User: How can a small helical protein grip a patch of exposed nonpolar side chains and backbone with acidic residues along its edges? The target is a DUF3305 domain-containing protein from Alphaproteobacteria, possibly just one domain of it, and the design is a 73-residue minibinder.

Target: MATDRMSVAVIVERRPAGSRWASHVWRAVEVLPGAPATPAWTVLAEGGGATRFFAGVAELVVHSGETEPLAHNLGAAMPSVWVVLRRAATPPGWRLLLATVDAGEAHAHADTGDDLVEMVAMPDAVRAWLEPFVARHHVERQRHKRRRDRADPEALAVGRRGGGEDG

Starting binder: SEAERLLAEIRRVKAGSPPGDQKKILPVLQLLEATMEAYAKVGMEASSRDVNIVRDLFETLVAQLERERRAAA

Here is the predicted structure of the unmutated complex.
């Protein structure tokens, strides 16, 4: 089984909640490639009452034995990265727990009271890293299937024979 | 390319930052630089979308610095 990793910088946003009884609303806004040395929770931008923070660096981790959720993500209408923040006692009240391209891994955190699970659009750099991994290891599984299918040619009746016109 | 031009702009502002600005802006510029360098390492052309995300953060930082410099004058 092969494992691959990619470091990403996670950006989150804090907005006022619009009520004297609530403090703030938090959301993930972007995931960018890289592992900057920038301290976690550095303010990147402020405006309109909102504050954007660098939440920290996470590693996206993928395994060759679990390519189906990755292929499903890549084939979705909006391929995504999930970010999990966990409540912390220290300011700003959250810490970056993980980021993942596997929806099932992310959703395992949705049922805990201490975790905020957020989704952002997959950056092109993450897609460029993930697509070859899936193609190599998902194709290896499909290649094993195709060896079986090539031994039974009638199971593969769709392709060239269906469009057997010259042209 | 657009990505190469943005990286050059980030580096130019980073190199030209006065000492009084460095504690505040250098960590942000280092993040933006590291991000653009990561695209180069994966051997791909950064898309307009990805470049725009970094550009928006960079332009926001520059605008904030300009406002602070005018307020301090």
């Amino acid at each position: 089984m092969a494992t691959d990793r990619m470091s990403v910088a996670v950006i989150v946003e804090r907005r006022p909640a619009g009520s004297r009884w609530a403090s703030h609303v938090w959301r993930a806004v972007e995931v960018l490639p890289g592992a900057p040395a920038t301290p976690a929770w550095t303010v990147l931008a402020e405006g309109g009452g909102a504050t954007r923070f660098f939440a920290g660096v996470a590693e996206l981790v993928v395994h060759s034995g679990e390519t189906e959720p990755l292929a499903h993500n890549l084939g979705a209408a909006m391929p995504s990265v999930w970010v999990v923040l966990r409540r912390a006692a220290t300011p700003p009240g959250w810490r970056l727990l993980l980021a993942t391209v596997d929806a099932g891994e992310a959703h395992a955190h949705a049922d805990t009271g201490d975790d905020l699970v957020e989704m952002v659009a997959m950056p092109d750099a993450v897609r460029a890293w993930l697509e070859p991994f899936v193609a190599r290891h998902h194709v290896e599984r499909q290649r094993h299937k195709r060896r079986r299918d090539r031994a039974d040619p009638e199971a593969l009746a769709v392709g060239r024979r269906g469009g057997g016109e010259d042209g | 390319s657009e990505a190469e031009r943005l990286l050059a702009e980030i580096r130019r502002v980073k190199a030209g930052s006065p000492p009084g600005d460095q504690k505040k802006i250098l960590p942000v510029l280092q993040l933006l630089e590291a991000t653009m360098e990561a695209y180069a390492k994966v051997g791909m052309e950064a898309s307009s979308r990805d470049v725009n995300i970094v550009r928006d953060l960079f332009e926001t930082l520059v605008a904030q610095l300009e406002r602070e410099r005018r307020a301090a004058a």

Advisor: It has to cover the greasy surface while giving any polar groups it buries a partner. Initially, binder helix 2 lies along target L32, P33 and P36, a loop passes target D124 and A128, and helix 3 reaches target E30 and A45. All structures and effects described here are computed predictions, not measurements.

User: Each variant modifies the running best, beginning with that binder. What does T35R, written T35→R, do in T35→R + D50→I?

Advisor: The pair gives a large predicted loss, with no reliable binding pose. Originally, T35 in helix 2 rests on target L32 and P33 and hydrogen-bonds to the P33 backbone, while D50 in helix 3 bonds to the backbone of target D124. Arginine may be too bulky, and isoleucine's side chain cannot hydrogen-bond, but their effects are inseparable here.

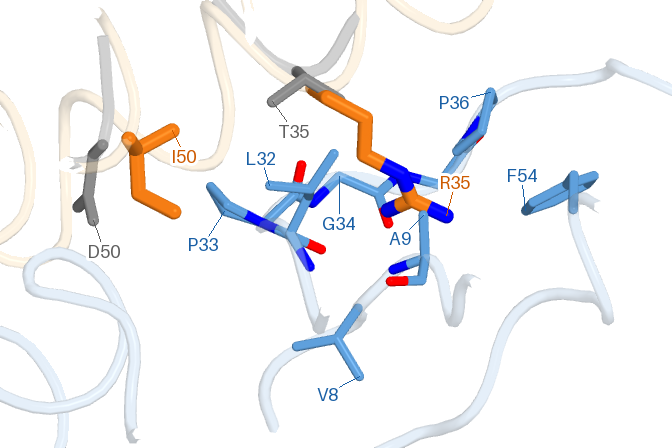
T35→R + D50→I laid onto the earlier pose near target L32 and P33, with old side chains gray, new ones orange and target residues blue. Dashes in these pictures mark polar contacts in a single prediction; a bond that most other predictions lack is treated as absent in the text.

User: What about A38→M + R49→Q + I53→V?

Advisor: This variant ranks worse. In helix 3, R49 has a salt bridge to target E30, whereas neutral glutamine only grazes target D124. Residue 53 still meets target E30 and L32, and residue 38 in helix 2 still meets target P33. The missing charge pair is a plausible cause, though it is not isolated.

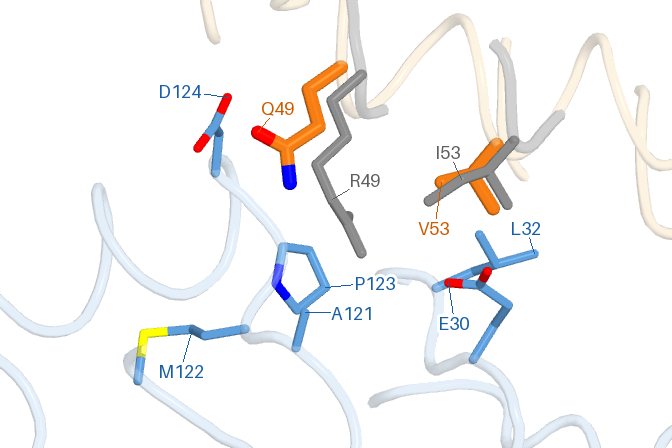
I53→V and R49→Q beside target E30, L32 and D124.

User: And M44→V + E45→P, in the loop?

Advisor: The predicted effect is positive, so this becomes the running best. The contacts hardly explain it: M44 lies against target D124 and A128, while valine just brushes A128. Proline skims target D124, where glutamate had no lasting contact. It may stiffen the loop, and it removes a negative charge near an acidic surface.

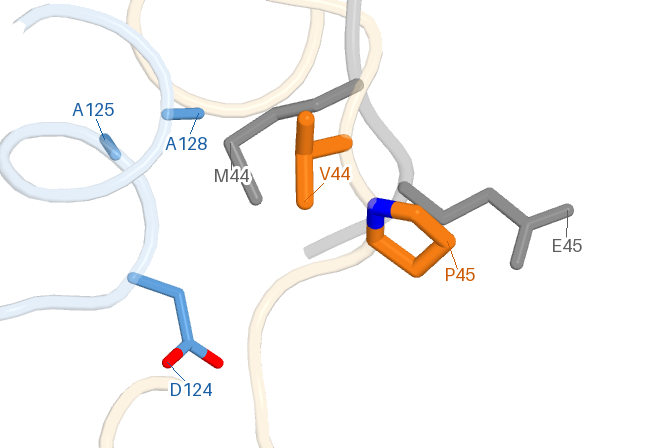
M44→V + E45→P near target D124, A125 and A128.

User: How does Q30→L + A38→G fare?

Advisor: It is expected to hurt. Both positions are in helix 2. Residue 30 only skirts target P36 and T38 either way, while glycine gives up most of alanine's contact with target P33. Losing that methyl group may cost packing and helix stability in this setting.

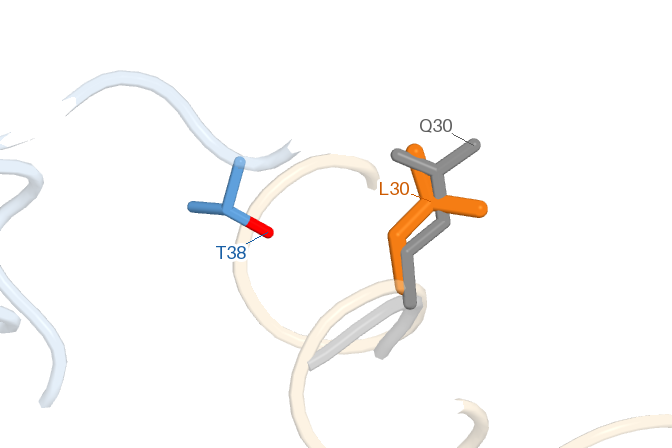
Q30→L beside target T38.

User: What happens with V28→I + Q30→P + A34→S?

Advisor: These helix 2 substitutions bring a predicted loss. Residue 28 stays on target L44, residue 34 on target P36, and residue 30 remains peripheral, but binder D50 loses its bond to the target D124 backbone. Proline could distort the helix, and serine puts a hydroxyl against a nonpolar ring.

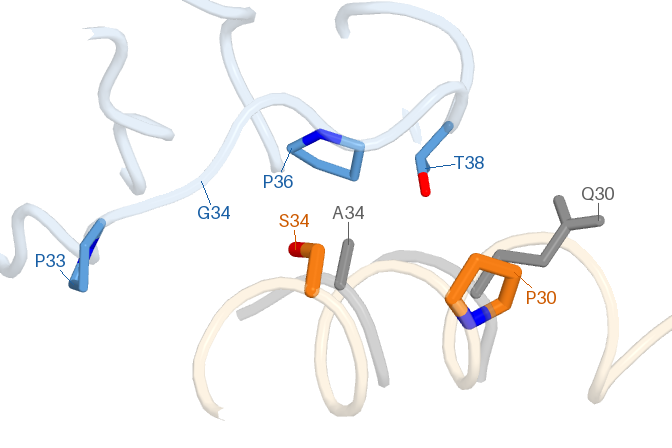
A34→S and Q30→P near target P33, P36 and T38.

User: And Y39→F + D50→E?

Advisor: The ranking is essentially unchanged, and the running best stays. In helix 2, phenylalanine keeps tyrosine's contact with target P33 but leaves target A125. The longer glutamate reaches target L32 and bonds to the backbone of both D124 and A125, still close to D124's negative charge. Gains and losses may cancel.

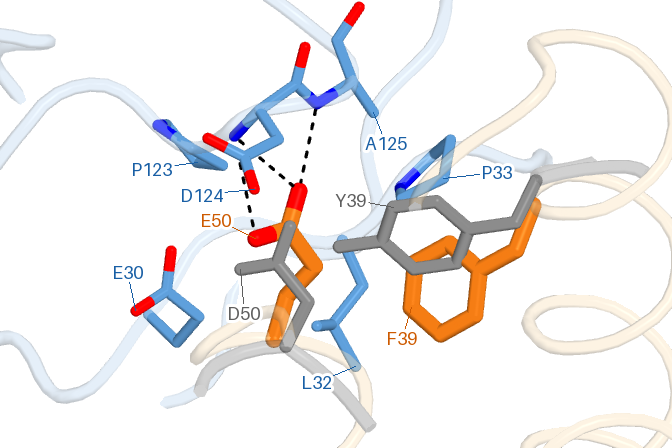
D50→E and Y39→F among target L32, P33, D124 and A125.

User: What does L31→V + I53→K do?

Advisor: The predicted effect is neutral. L31 in helix 2 touches target P36, L44 and F54, and valine swaps L44 for T38. Lysine abandons isoleucine's contact with target L32 but pairs with target E30, while binder R49 switches to target D124. The charges seem able to rearrange without a net benefit.

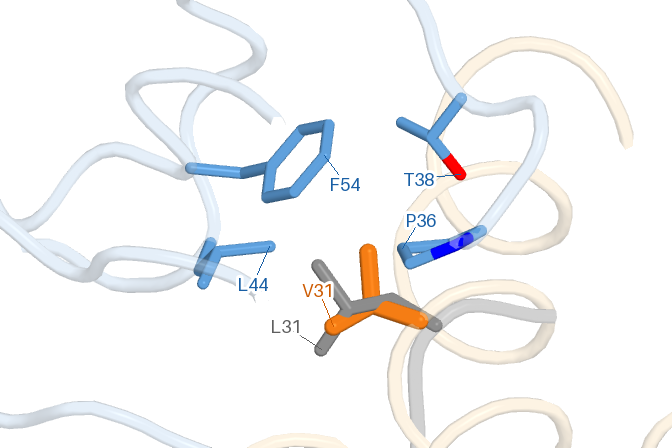
L31→V among target P36, T38, L44 and F54.

User: What about P45→A + A46→V?

Advisor: This also ranks level with the running best. Both loop positions merely brush target D124, before and after. The bridge from binder R49 to target E30 disappears, which suggests that neither it nor the proline is indispensable.

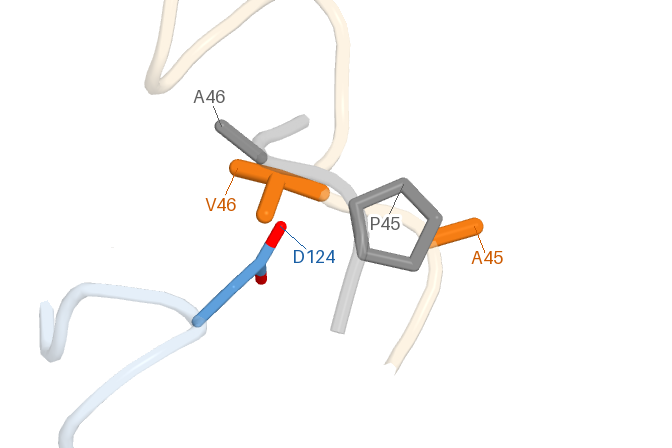
P45→A + A46→V near target D124.

User: How does L31→A + A38→E + Y39→F compare?

Advisor: It ranks far worse. Alanine at 31 retains target P36 but no longer reaches L44 or F54, and binder A34 slips off P36. Residues 38 and 39 keep their contacts, although 38 now sets a charge against target P33. An underfilled hydrophobic patch, that charge, or both could be responsible.

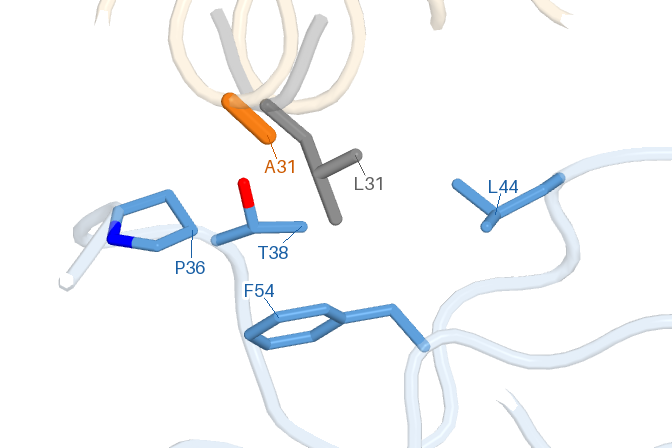
L31→A with target P36, T38, L44 and F54.

User: And T35→Y + D50→K?

Advisor: The predicted effect is strongly negative, and no dependable pose emerges. T35 nestles against target L32 and P33, where a tyrosine ring may not fit. Lysine might seem suited to the neighboring target D124, but it cannot accept a backbone hydrogen bond as D50 does. Either substitution could be the problem.

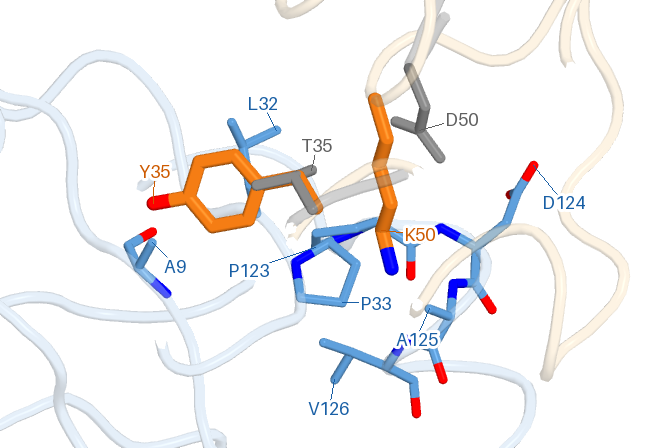
T35→Y + D50→K laid onto the earlier pose near target L32, P33 and D124.

User: What comes of L29→E + L31→W?

Advisor: A predicted gain, and both substitutions are carried forward. Leucine at 31 touches target P36, L44 and F54, whereas tryptophan keeps L44 and reaches the strand residues I11 and L32. Binder Q30 gains a hydrogen bond to target T38, while binder P27 loses one. Residue 29, also in helix 2, has no persistent contact either way, so the broad ring covering nonpolar surface is the likelier, though unisolated, cause.

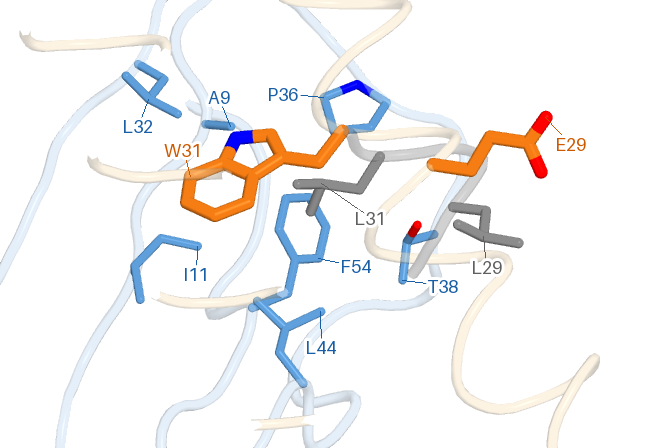
L31→W and L29→E with target I11, L32, P36, L44 and F54.

User: What about V44→S + R49→M?

Advisor: This is expected to hurt badly. V44 now rests on target A128, and serine lets go of it. Methionine cannot maintain arginine's salt bridge to target E30 and only grazes target M122 and P123. A nonpolar contact and a charge pair vanish together, which may explain the size of the loss.

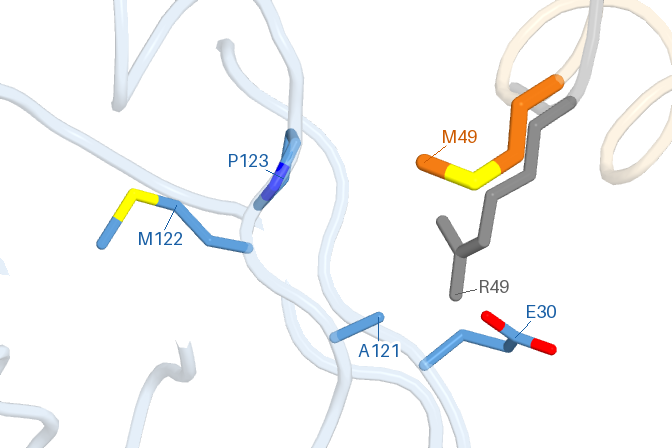
R49→M near target E30, M122 and P123.

User: And A34→F + R49→G?

Advisor: The predicted loss is large. Phenylalanine adds target A35 to alanine's contacts with G34 and P36, but binder Y39 loses target P33 and its bond to the D124 backbone, and binder V42 leaves target A125. The ring may push helix 2 out of place. Glycine also forfeits the bridge to target E30 and may loosen helix 3.

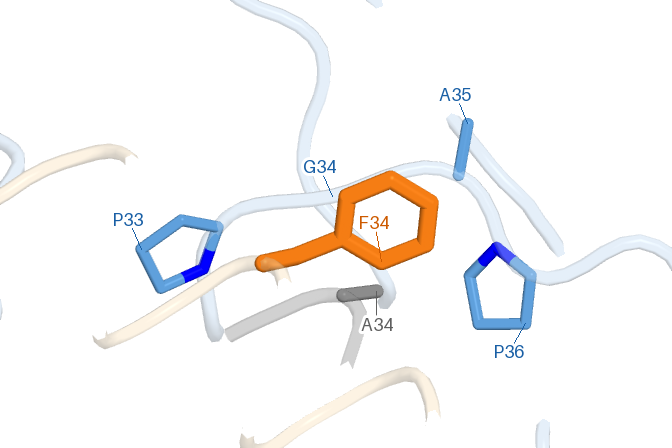
A34→F against target P33, G34, A35 and P36.

User: How does Q30→R + D50→N + I53→V do?

Advisor: It ranks much worse. Arginine loses glutamine's hydrogen bond to target T38. Residues 50 and 53 still touch target L32, but binder V42 and S47 lose target A128 and D124, respectively. Removing the acid at 50 or shrinking 53 might unsettle that end of the interface, though the contacts single out no cause.

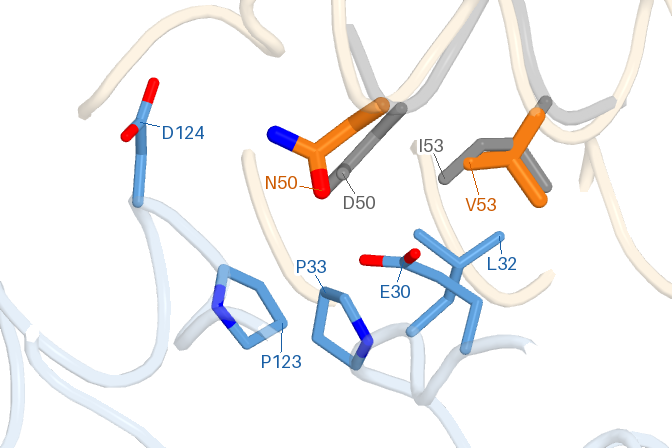
D50→N and I53→V near target E30, L32 and D124.

User: What about E4→D + Q30→L + A38→G?

Advisor: The predicted effect is positive, making this the running best. Residue 4 in helix 1 has no stable target contact, leucine loses the bond to target T38, and glycine only skims target P33 and G34. Meanwhile, binder A34 gains target A35, and binder L57 gains target A45. The substitutions at 30 and 38 ranked worse earlier, so perhaps they allow closer seating once W31 is present, although E29 and D4 also distinguish the two cases.

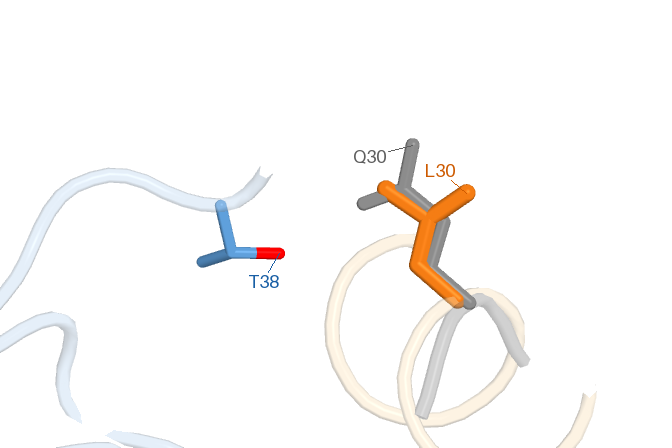
Q30→L next to target T38.

User: And T35→A + V44→M?

Advisor: There is no appreciable predicted change, so neither is kept. Alanine touches target P33 more lightly than threonine does, and methionine trades valine's contact with target A128 for D124. Position 35 apparently tolerates something smaller, and 44 accepts either hydrophobic residue.

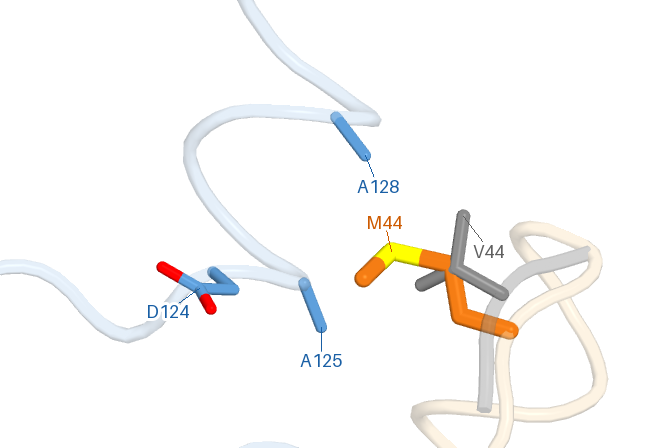
V44→M near target D124, A125 and A128.

User: What does V28→T + L61→H do?

Advisor: Its predicted effect is negative. Residue 28 is marginal to target L44 either way. L61 in helix 3 just grazes target L44 and A45, while histidine presses on both and bonds to the L44 backbone. However, binder Q64 and R67 lose their bonds to the target E46 backbone, so the new contact may displace the helix end.

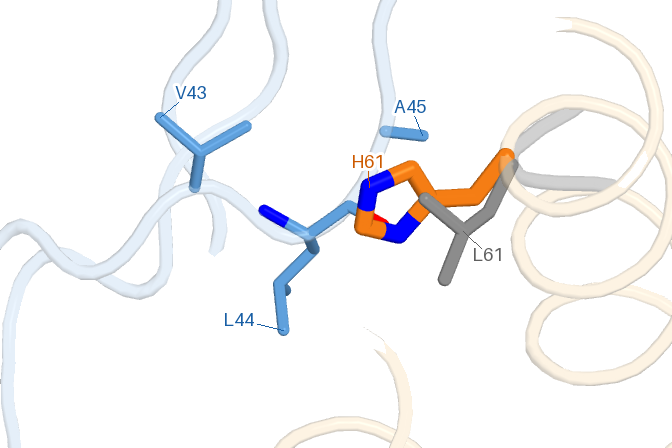
L61→H beside target V43, L44 and A45.

User: And L61→I + Q64→E?

Advisor: This variant ranks worse. Isoleucine touches the target as lightly as leucine. Glutamate, further along helix 3, keeps glutamine's bond to the target E46 backbone but loses the packing, possibly through charge repulsion. Binder L57 also leaves target A45 and R52, and binder P27 leaves target T42.

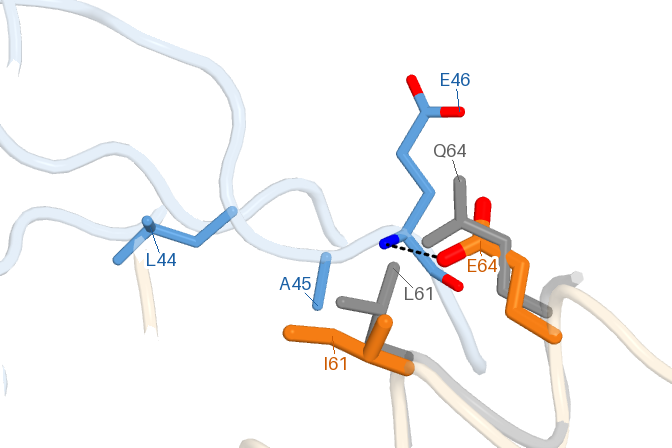
Q64→E and L61→I near target L44, A45 and E46.

User: What about T35→V + L61→Y?

Advisor: The result is a large predicted loss. Valine, which lacks threonine's hydroxyl, shifts from target P33 to L32. Tyrosine leans on target L44 and bonds to the V43 backbone, but binder L57 loses target A45 and R52, and binder A34 loses target A35. As with histidine, an added bond may come at the expense of the surrounding fit.

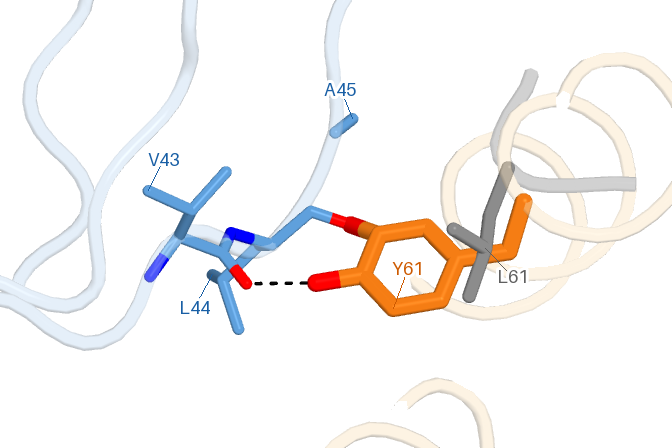
L61→Y beside target V43, L44 and A45.

User: Which design comes out best overall?

Advisor: The one carrying E4→D + L29→E + Q30→L + L31→W + A38→G + M44→V + E45→P. It ranks far better than the starting binder, and its interface is predicted with confidence.

Final binder: SEADRLLAEIRRVKAGSPPGDQKKILPVELWLEATMEGYAKVGVPASSRDVNIVRDLFETLVAQLERERRAAA

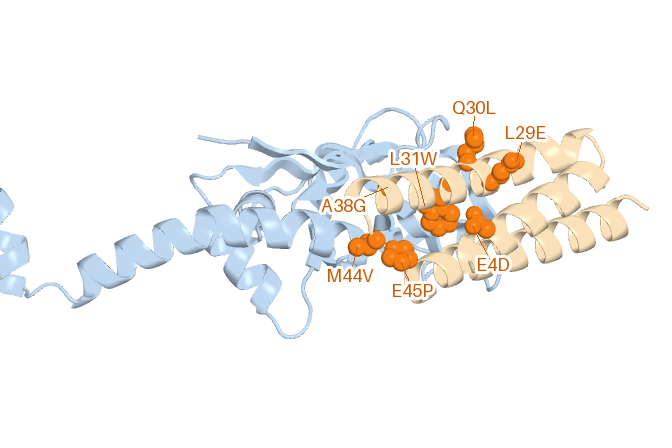
The whole final complex, with the target pale blue, the binder pale orange and side chains that differ from the start as orange spheres.

User: What does this target want from a binder?

Advisor: The predictions favor a large hydrophobic residue at binder position 31, with tryptophan covering target I11, L32 and L44, and small residues at 34, 35 and 38 along target P33 to P36. Binder Y39, V42 and a hydrophobic residue at 44 cover the target helix around A125 and A128.

In binder helix 3, they favor arginine at 49 near target E30, an acidic residue at 50, and I53 and L57 against the target strands. Leucine at 61 goes with Q64 and R67 bonding to the target E46 backbone.

They disfavor bulk at 34 or 35, alanine at 31, uncharged replacements at 49, and rings at 61. These are inferences from combined substitutions, and the same substitutions can fare differently as the rest of the binder changes.